# Editing a nanobody against a DUF1330 protein

Our target is a DUF1330 domain-containing protein from a Leptospiraceae bacterium: MFMLYILVKLRIHADRLSEFEEYEERALSILRKHGGNLLYRLRPAREARTNNAHGFLDAEQNTEMITEIHLLHFPDYDSFQRYGQCPEKERLQAERDLIIAHTDIQLCNALQRPPF

Our starting binder is a 125-residue nanobody: QVQLVESGGGLVQAGGSLRLACIASGRTSSLKDMAWFRQAPGKEREFVAAINLKSGNTYYGESVKGRFTISRDNAKNTVYLQMNRLKPEDTAVYFCAAQNMDFTSFSDELVYFFWGQGTQVTVSS

Predicted structure:
């Protein structure tokens, strides 16, 4: 009945980023098959800094995890439900568990905004 | 797919206790959370309790906190709801629900993808 937005916060093992990229391509294919879209793929700017003025250069290089924030979209509740119920996601779960250490997912309401 | 079957509902006197069970079958290895919701006639569905199947962490709606306990038996793919000190306002159809993603909004019915048919609980005064 209405558009759905999904905020995903991922903690990815830093030494598995190339594996994550391959996994993500297949995960996105499943998402699109059920009407979902990845609107934004983001990393927090602080984790990307290597020479900040506060002298924590080596602390960033010692990070075992990379944070990504994804905004997903579904056109309606039924598409979201079909995606949640789909068995193809289960086939990727074991691989996902080796690559992604933590996931937090939040269903969000869109607030009214001016058009661009 | 995943099928959920509730049992243990019935008629109980106010102040009494009842234990609901929800047995999951099918592709249960991917399930992350299971929850109980309830719906009284003419009212919207209300979150009752949830449990994370791996960690065992539990969460409760304010109206049942301290009176209800959710628990799991992973070997039997079963989640229980122990309901103590029941009140007439606990009268409702109780639904078991499950989801296979890591949603932090565990009290939102919209994030649950698998639902049981419900079991009636009636608390007489």
């Amino acid at each position: 009945m209405f558009m759905l937005y999904i905020l995903v916060k991922l903690r990815i093992h830093a030494d598995r980023l190339s594996e994550f990229e391959e996994y993500e391509e297949r995960a996105l294919s499943i998402l699109r098959k059920h009407g979902g879209n990845l609107l934004y793929r983001l990393r927090p700017a602080r984790e990307a800094r290597t020479n900040n003025a506060h002298g924590f250069l080596d602390a960033e290089q010692n990070t075992e995890m990379i944070t990504e924030i994804h905004l997903l979209h579904f056109p309606d509740y039924d598409s979201f439900q079909r995606y949640g119920q789909c068995p193809e996601k289960e086939r990727l779960q074991a691989e996902r568990d080796l690559i992604i250490a933590h996931t937090d997912i939040q269903l969000c309401n869109a607030l009214q905004r001016p058009p661009f | 797919q995943v099928q959920l079957v509730e049992s243990g509902g019935g008629l109980v006197q106010a102040g009494g206790s009842l234990r609901l069970a929800c047995i999951a079958s099918g592709r249960t290895s991917s399930l992350k959370d299971m929850a109980w919701f309830r719906q009284a006639p003419g009212k919207e569905r209300e979150f009752v309790a949830a449990i994370n199947l791996k960690s065992g962490n539990t969460y409760y709606g304010e109206s049942v906190k301290g009176r209800f306990t959710i628990s799991r038996d992973n070997a039997k793919n079963t989640v229980y709801l122990q309901m103590n000190r029941l009140k007439p306002e606990d009268t409702a159809v109780y639904f078991c629900a499950a989801q296979n993603m890591d949603f932090t909004s565990f009290s939102d019915e919209l994030v649950y993808f698998f639902w049981g048919q419900g079991t009636q609980v009636t608390v007489s005064s």

The site combines a helical surface, including target Tyr77, Phe80, Gln81, Tyr83, Gly84 and Gln85, with a strand running from Thr103 to Leu107. The nanobody reaches both through CDR3, its third binding loop, pairing backbone to backbone with target Ile105 and laying hydrophobic side chains alongside.

The structures and the effects on binding all come from calculation, and none has been measured. Residues are numbered sequentially along each chain, not by an antibody scheme. Each step edits the binder and is compared with the parent, the best design so far.

## 1. p.Arg27Lys/p.Phe114Met

This pair is predicted to impair binding severely. In CDR1, lysine grazes target Glu90 just as arginine did. In CDR3, Phe114 rested against target Gln85, whereas methionine hardly reaches it. Binder Tyr112 also loses its backbone hydrogen bond to target Gln81, although new contacts form elsewhere. A flat ring may cover the glutamine better than a flexible chain, but we cannot separate the edits. The starting design remains the parent.

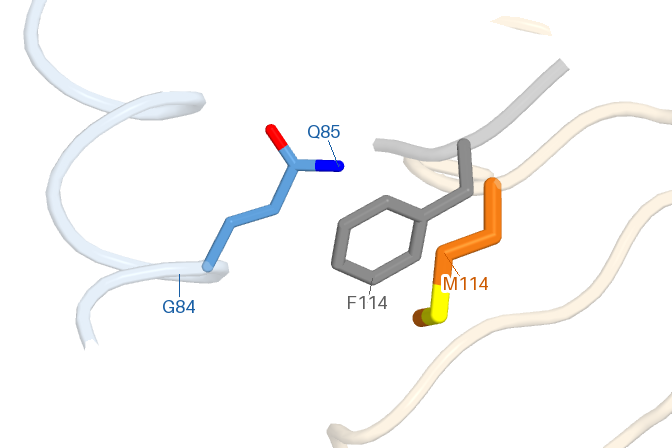
Binder p.Phe114Met beside target Gly84 and Gln85, with the old side chain gray, the new one orange and target residues blue. Each close-up shows one of several predicted models, with close polar atoms joined by dashes; the text goes by what most predictions agree on, which may be fewer bonds.

## 2. p.Thr104Ile

The modelled interaction is essentially unchanged. This CDR3 position lies against target Asp104 and pairs with the backbone of target Ile105. Isoleucine, branched like threonine but lacking its hydroxyl, keeps both contacts, gives up an additional hydrogen bond to that backbone and reaches target Phe56. The gain and loss may cancel, and the edit is not kept.

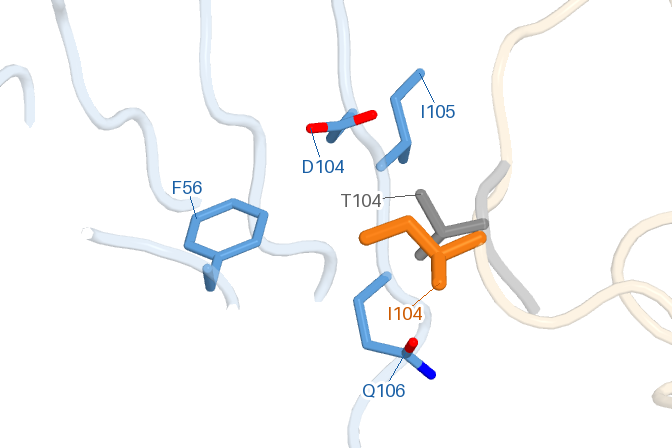
Binder p.Thr104Ile with target Phe56, Asp104, Ile105 and Gln106.

## 3. p.Phe103Trp

The calculation disfavors this edit. In CDR3, Phe103 nestles against target Phe80, Ile105 and Gln106, and tryptophan retains only Phe80 and Ile105. Next door, binder Asp102 loses its contact with target Thr103 and its backbone pairing with Ile105, while binder Met101 leaves target Tyr83. The larger ring seems to disturb the loop's fit along the strand, so phenylalanine stays.

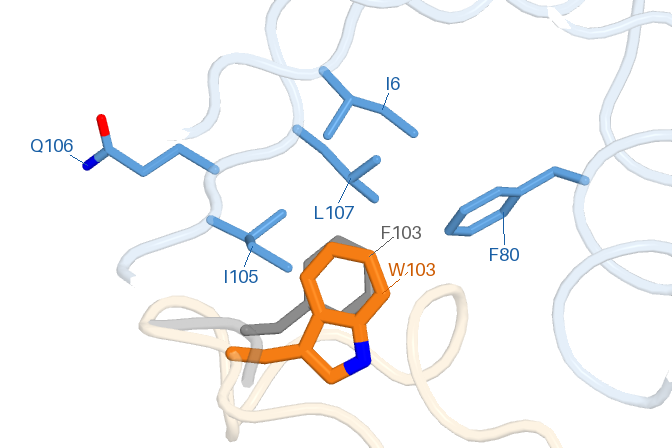
Binder p.Phe103Trp among target Ile6, Phe80, Ile105, Gln106 and Leu107.

## 4. p.Thr104Ile/p.Leu110Arg

Together these edits are predicted to improve binding. Binder Ile104 now lies against target Asp104 and Gln106, keeping the backbone pairing. Further along CDR3, Arg110 preserves leucine's contacts with target Tyr77 and Leu107, plausibly through its long aliphatic stem, and its backbone gains a hydrogen bond to target Gln81. Since isoleucine alone made little difference, the gain probably comes from arginine or the combination. Both enter the new parent.

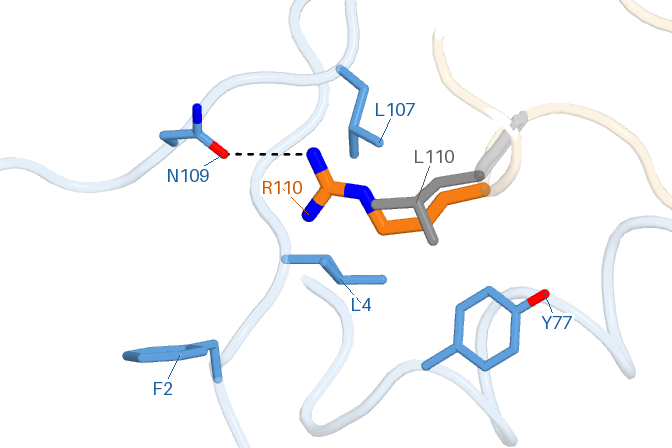
Binder p.Leu110Arg near target Leu4, Tyr77, Leu107 and Asn109.

## 5. p.Asp33Ala

The modelled interaction gets stronger. Neither residue at this CDR1 position makes a lasting contact with the target, and binder Phe103 actually loses contact with target Gln106 and Leu107. The contacts therefore do not explain the gain. Removing a charge might affect how the loops settle, but that is conjecture. We carry Ala33 forward.

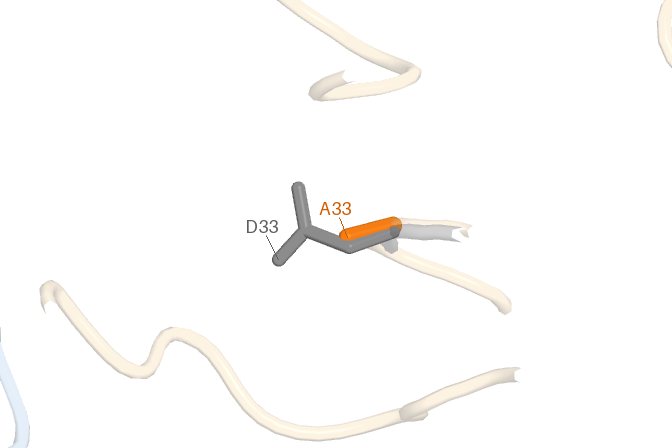
Binder p.Asp33Ala, with no target residue close enough to draw.

## 6. p.Arg27Ile/p.Ser105Asn

Predicted binding stays about level. Isoleucine gives up Arg27's contact with target Glu90, but also removes a positive charge near target Arg91. In CDR3, Ser105 only brushed target Gln106, while the longer asparagine meets Gln106 and Leu107 and hydrogen-bonds to the Leu107 backbone. Binder Phe103 gains contacts too, but Tyr112 loses its bond to target Gln81. These changes may offset one another, and the parent stands.

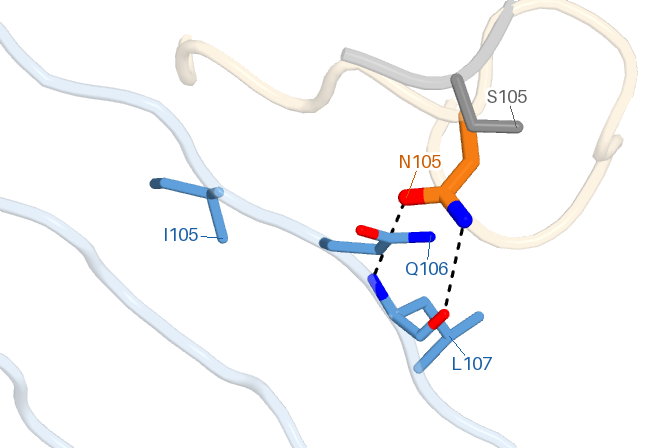
Binder p.Ser105Asn alongside target Ile105, Gln106 and Leu107.

## 7. p.Phe103Arg/p.Phe113Gln

The calculation strongly disfavors this pair. In the parent, both CDR3 rings touch target Phe80, with Phe103 also against target Ile105 and Phe113 against target Gln81 and Gly84. With charged and polar replacements, the nanobody cannot be placed reliably, so we have no new contacts to interpret. Losing the hydrophobic cover over Phe80 is a likely cause, though each edit's share is unknown. We keep both rings.

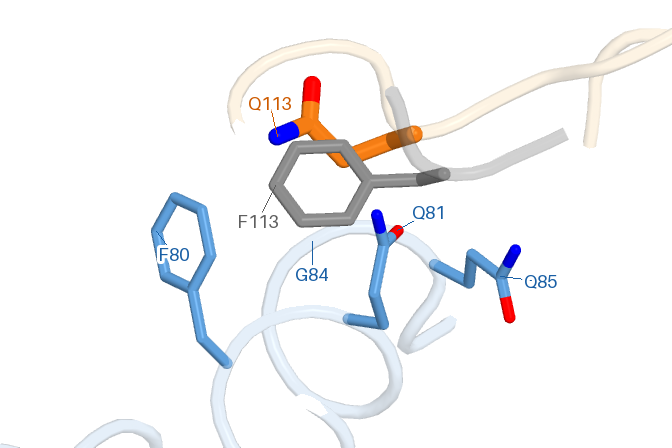
Binder p.Phe113Gln with target Phe80, Gln81, Gly84 and Gln85.

## 8. p.Arg110Val/p.Tyr112His

Here the modelled interaction gets much weaker. Valine retains arginine's contacts with target Tyr77 and Leu107 and adds Phe80. Both edited CDR3 positions keep their backbone hydrogen bonds to target Gln81, but binder Val111, between them, loses target Leu107. That hardly explains so large a drop. Shorter side chains may support the loop less well, and neither edit is adopted.

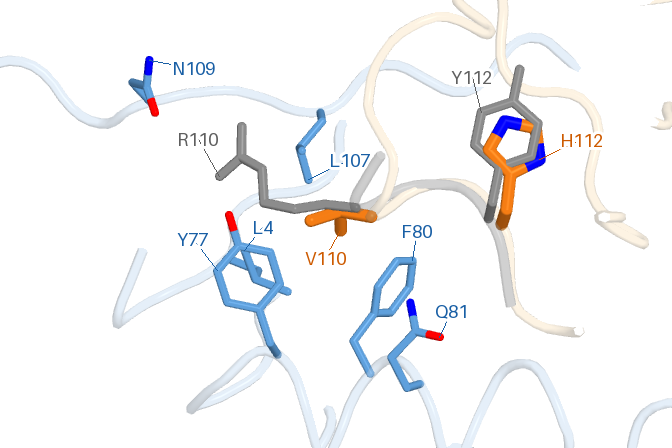
Binder p.Arg110Val/p.Tyr112His near target Tyr77, Phe80, Gln81 and Leu107.

## 9. p.Phe103Trp/p.Phe114Ser

These edits are predicted to impair binding greatly. Tryptophan keeps target Phe80 and Ile105 and adds Leu107, but the small serine loses Phe114's contact with target Gln85. Despite some new packing nearby, binder Arg110 and Tyr112 lose their bonds to target Gln81, and binder Ser30 its bond to target Glu90. Tryptophan was already disfavored alone in an earlier parent, so we cannot blame serine for everything. The parent is retained.

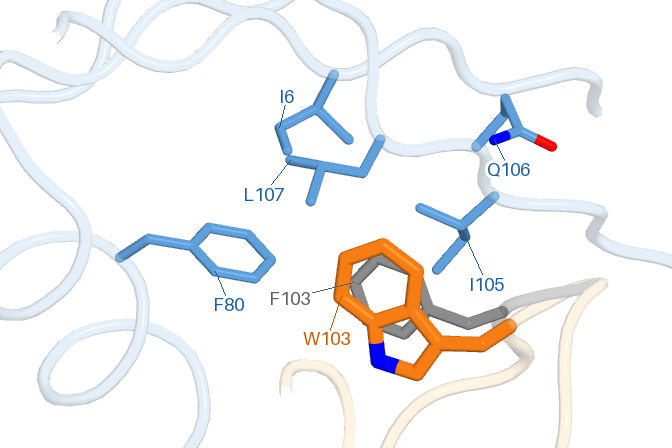
Binder p.Phe103Trp surrounded by target Ile6, Phe80, Ile105, Gln106 and Leu107.

## 10. p.Lys54Arg

The calculation shows no clear preference. This CDR2 edit exchanges one long, positive side chain for another, and neither engages the target consistently. That fits a position outside the interface, and we keep lysine.

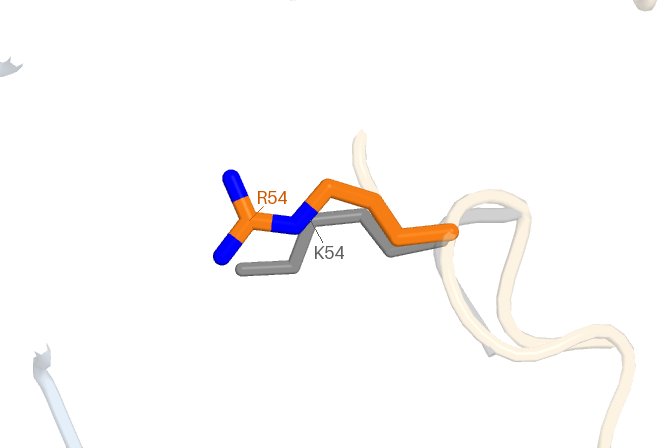
Binder p.Lys54Arg, too far from the target for any of its residues to be drawn.

## 11. p.Ser105Ala

Binding is predicted to weaken. Removing the hydroxyl ends serine's glancing contact with target Gln106. Meanwhile, binder Phe103 regains Gln106, and binder Arg27 no longer sits close to target Arg91, neither of which looks harmful. The contacts give no clear explanation, although this part of CDR3 may prefer a polar side chain. Alanine is set aside.

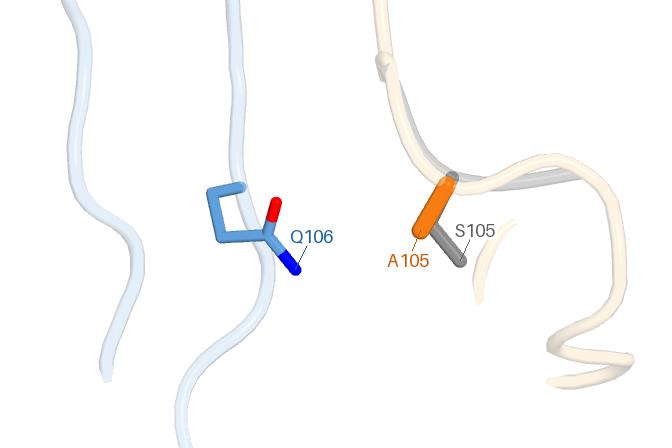
Binder p.Ser105Ala next to target Gln106.

## 12. p.Gln99Arg/p.Ser105Asp

This pair is favored by the calculation. Position 99, at the start of CDR3, has no persistent target contact before or after, and Asp105 loses serine's light touch on target Gln106. Binder Phe103 regains Gln106 and binder Arg27 moves clear of target Arg91, but both also happened with alanine, so they cannot by themselves explain the gain. The new charges may influence loop shape or longer-range attraction. Both edits pass into the parent, with the credit undivided.

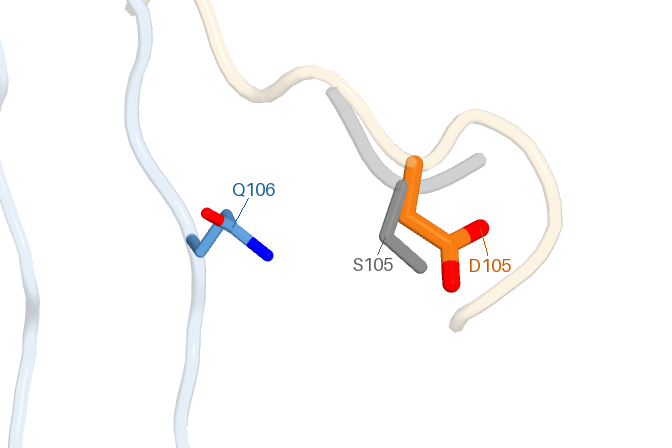
Binder p.Ser105Asp next to target Gln106.

## 13. p.Arg99Gln/p.Ile104Thr

With these two reversions, the modelled interaction gets weaker. Position 99 still makes no regular target contact. Threonine keeps target Asp104 and the backbone pairing with Ile105, but loses isoleucine's contact with Gln106. That lost packing could matter, yet these two residues performed alike in step 2, so losing Arg99 may matter as well. Arg99 and Ile104 remain.

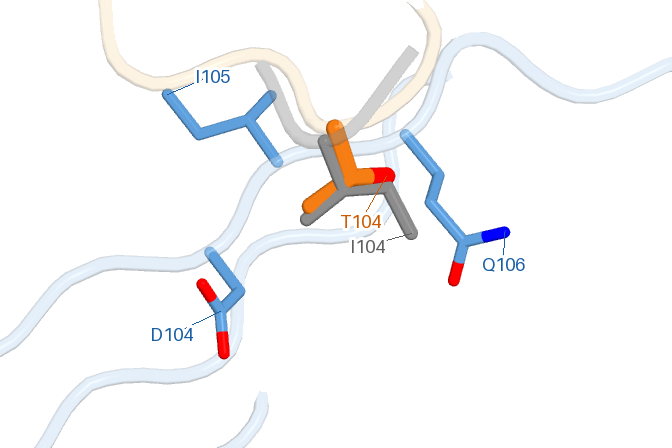
Binder p.Ile104Thr against target Asp104, Ile105 and Gln106.

## 14. p.Asn100Val/p.Phe114Asp

A large loss of binding is predicted. In CDR3, Asn100 hydrogen-bonds to the backbone of target Gly84, which valine's side chain cannot do, and only a faint contact remains. Aspartate likewise just skims target Gln85, where the ring had rested. Binder Met101 loses target Tyr83, Phe103 loses target Gln106, and the Arg110 backbone switches from target Gln81 to Tyr77. Either edit could have unsettled the loop, and we keep neither.

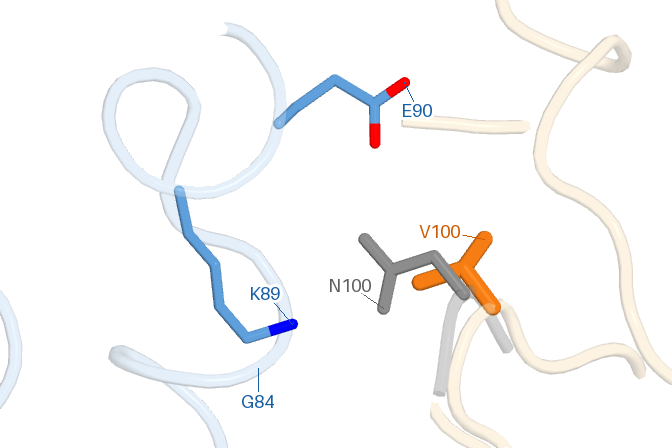
Binder p.Asn100Val near target Gly84, Lys89 and Glu90.

## 15. p.Ile104Met/p.Tyr112Met

The modelled interaction holds roughly steady. Met104 reproduces isoleucine's contacts with target Asp104, Ile105 and Gln106. Met112 keeps the hydrogen bond to target Gln81, which uses the binder's backbone and needs no tyrosine ring, and binder Val111 gains target Phe80. Both positions appear to tolerate a flexible hydrophobic chain, but the parent is not displaced.

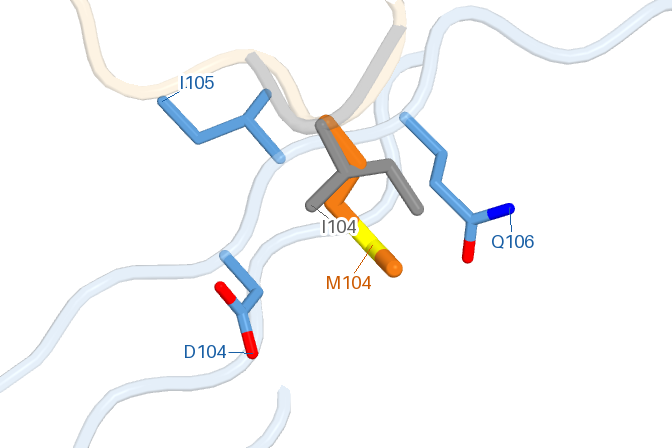
Binder p.Ile104Met against target Asp104, Ile105 and Gln106.

## What this target wants from a binder

The best design overall comes from step 12 and carries p.Asp33Ala/p.Gln99Arg/p.Thr104Ile/p.Ser105Asp/p.Leu110Arg: QVQLVESGGGLVQAGGSLRLACIASGRTSSLKAMAWFRQAPGKEREFVAAINLKSGNTYYGESVKGRFTISRDNAKNTVYLQMNRLKPEDTAVYFCAARNMDFIDFSDERVYFFWGQGTQVTVSS

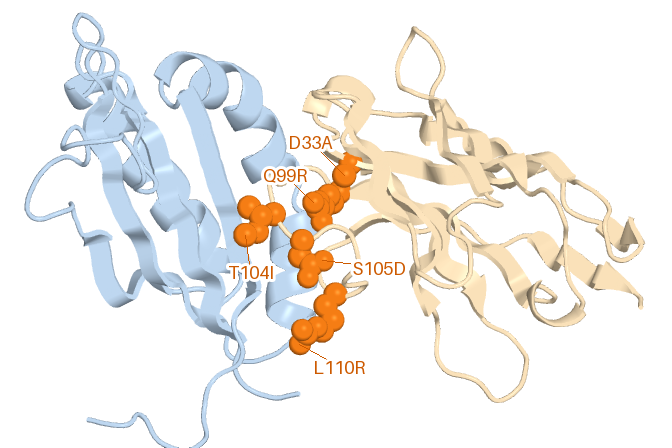
The final complex, with the target pale blue, the binder pale orange and side chains that differ from the start as orange spheres.

This design is predicted to bind far better than the start, with a confidently modelled interface. CDR3 carries most of it, while Arg27 and Ser30 in CDR1 meet target Glu90.

Along the target strand, the predictions favor preserving the backbone pairing of binder positions 102 and 104 with Ile105. Position 104 accepts isoleucine or methionine, and Met101 bridges target Tyr83 and Ile105. Binder Phe103 and Phe113 cover target Phe80, and the calculation disfavors enlarging Phe103 to tryptophan or making both positions polar.

On the helical surface, the favored design has Asn100 bonding to target Gly84, a ring at 114 against target Gln85, and backbone bonds from 110 and 112 to target Gln81. Its long Arg110 spans target Tyr77 and Leu107, with Val111 also against Leu107. Shortening 110 and 112 together is strongly disfavored, as is every design that replaces Phe114, though each of those carries a second edit.

Finally, the predictions favor Ala33 and the pairing of Arg99 with Asp105, and disfavor alanine at 105. None of these residues holds a steady target contact, so positions beside the interface deserve attention even when the contacts cannot tell us why.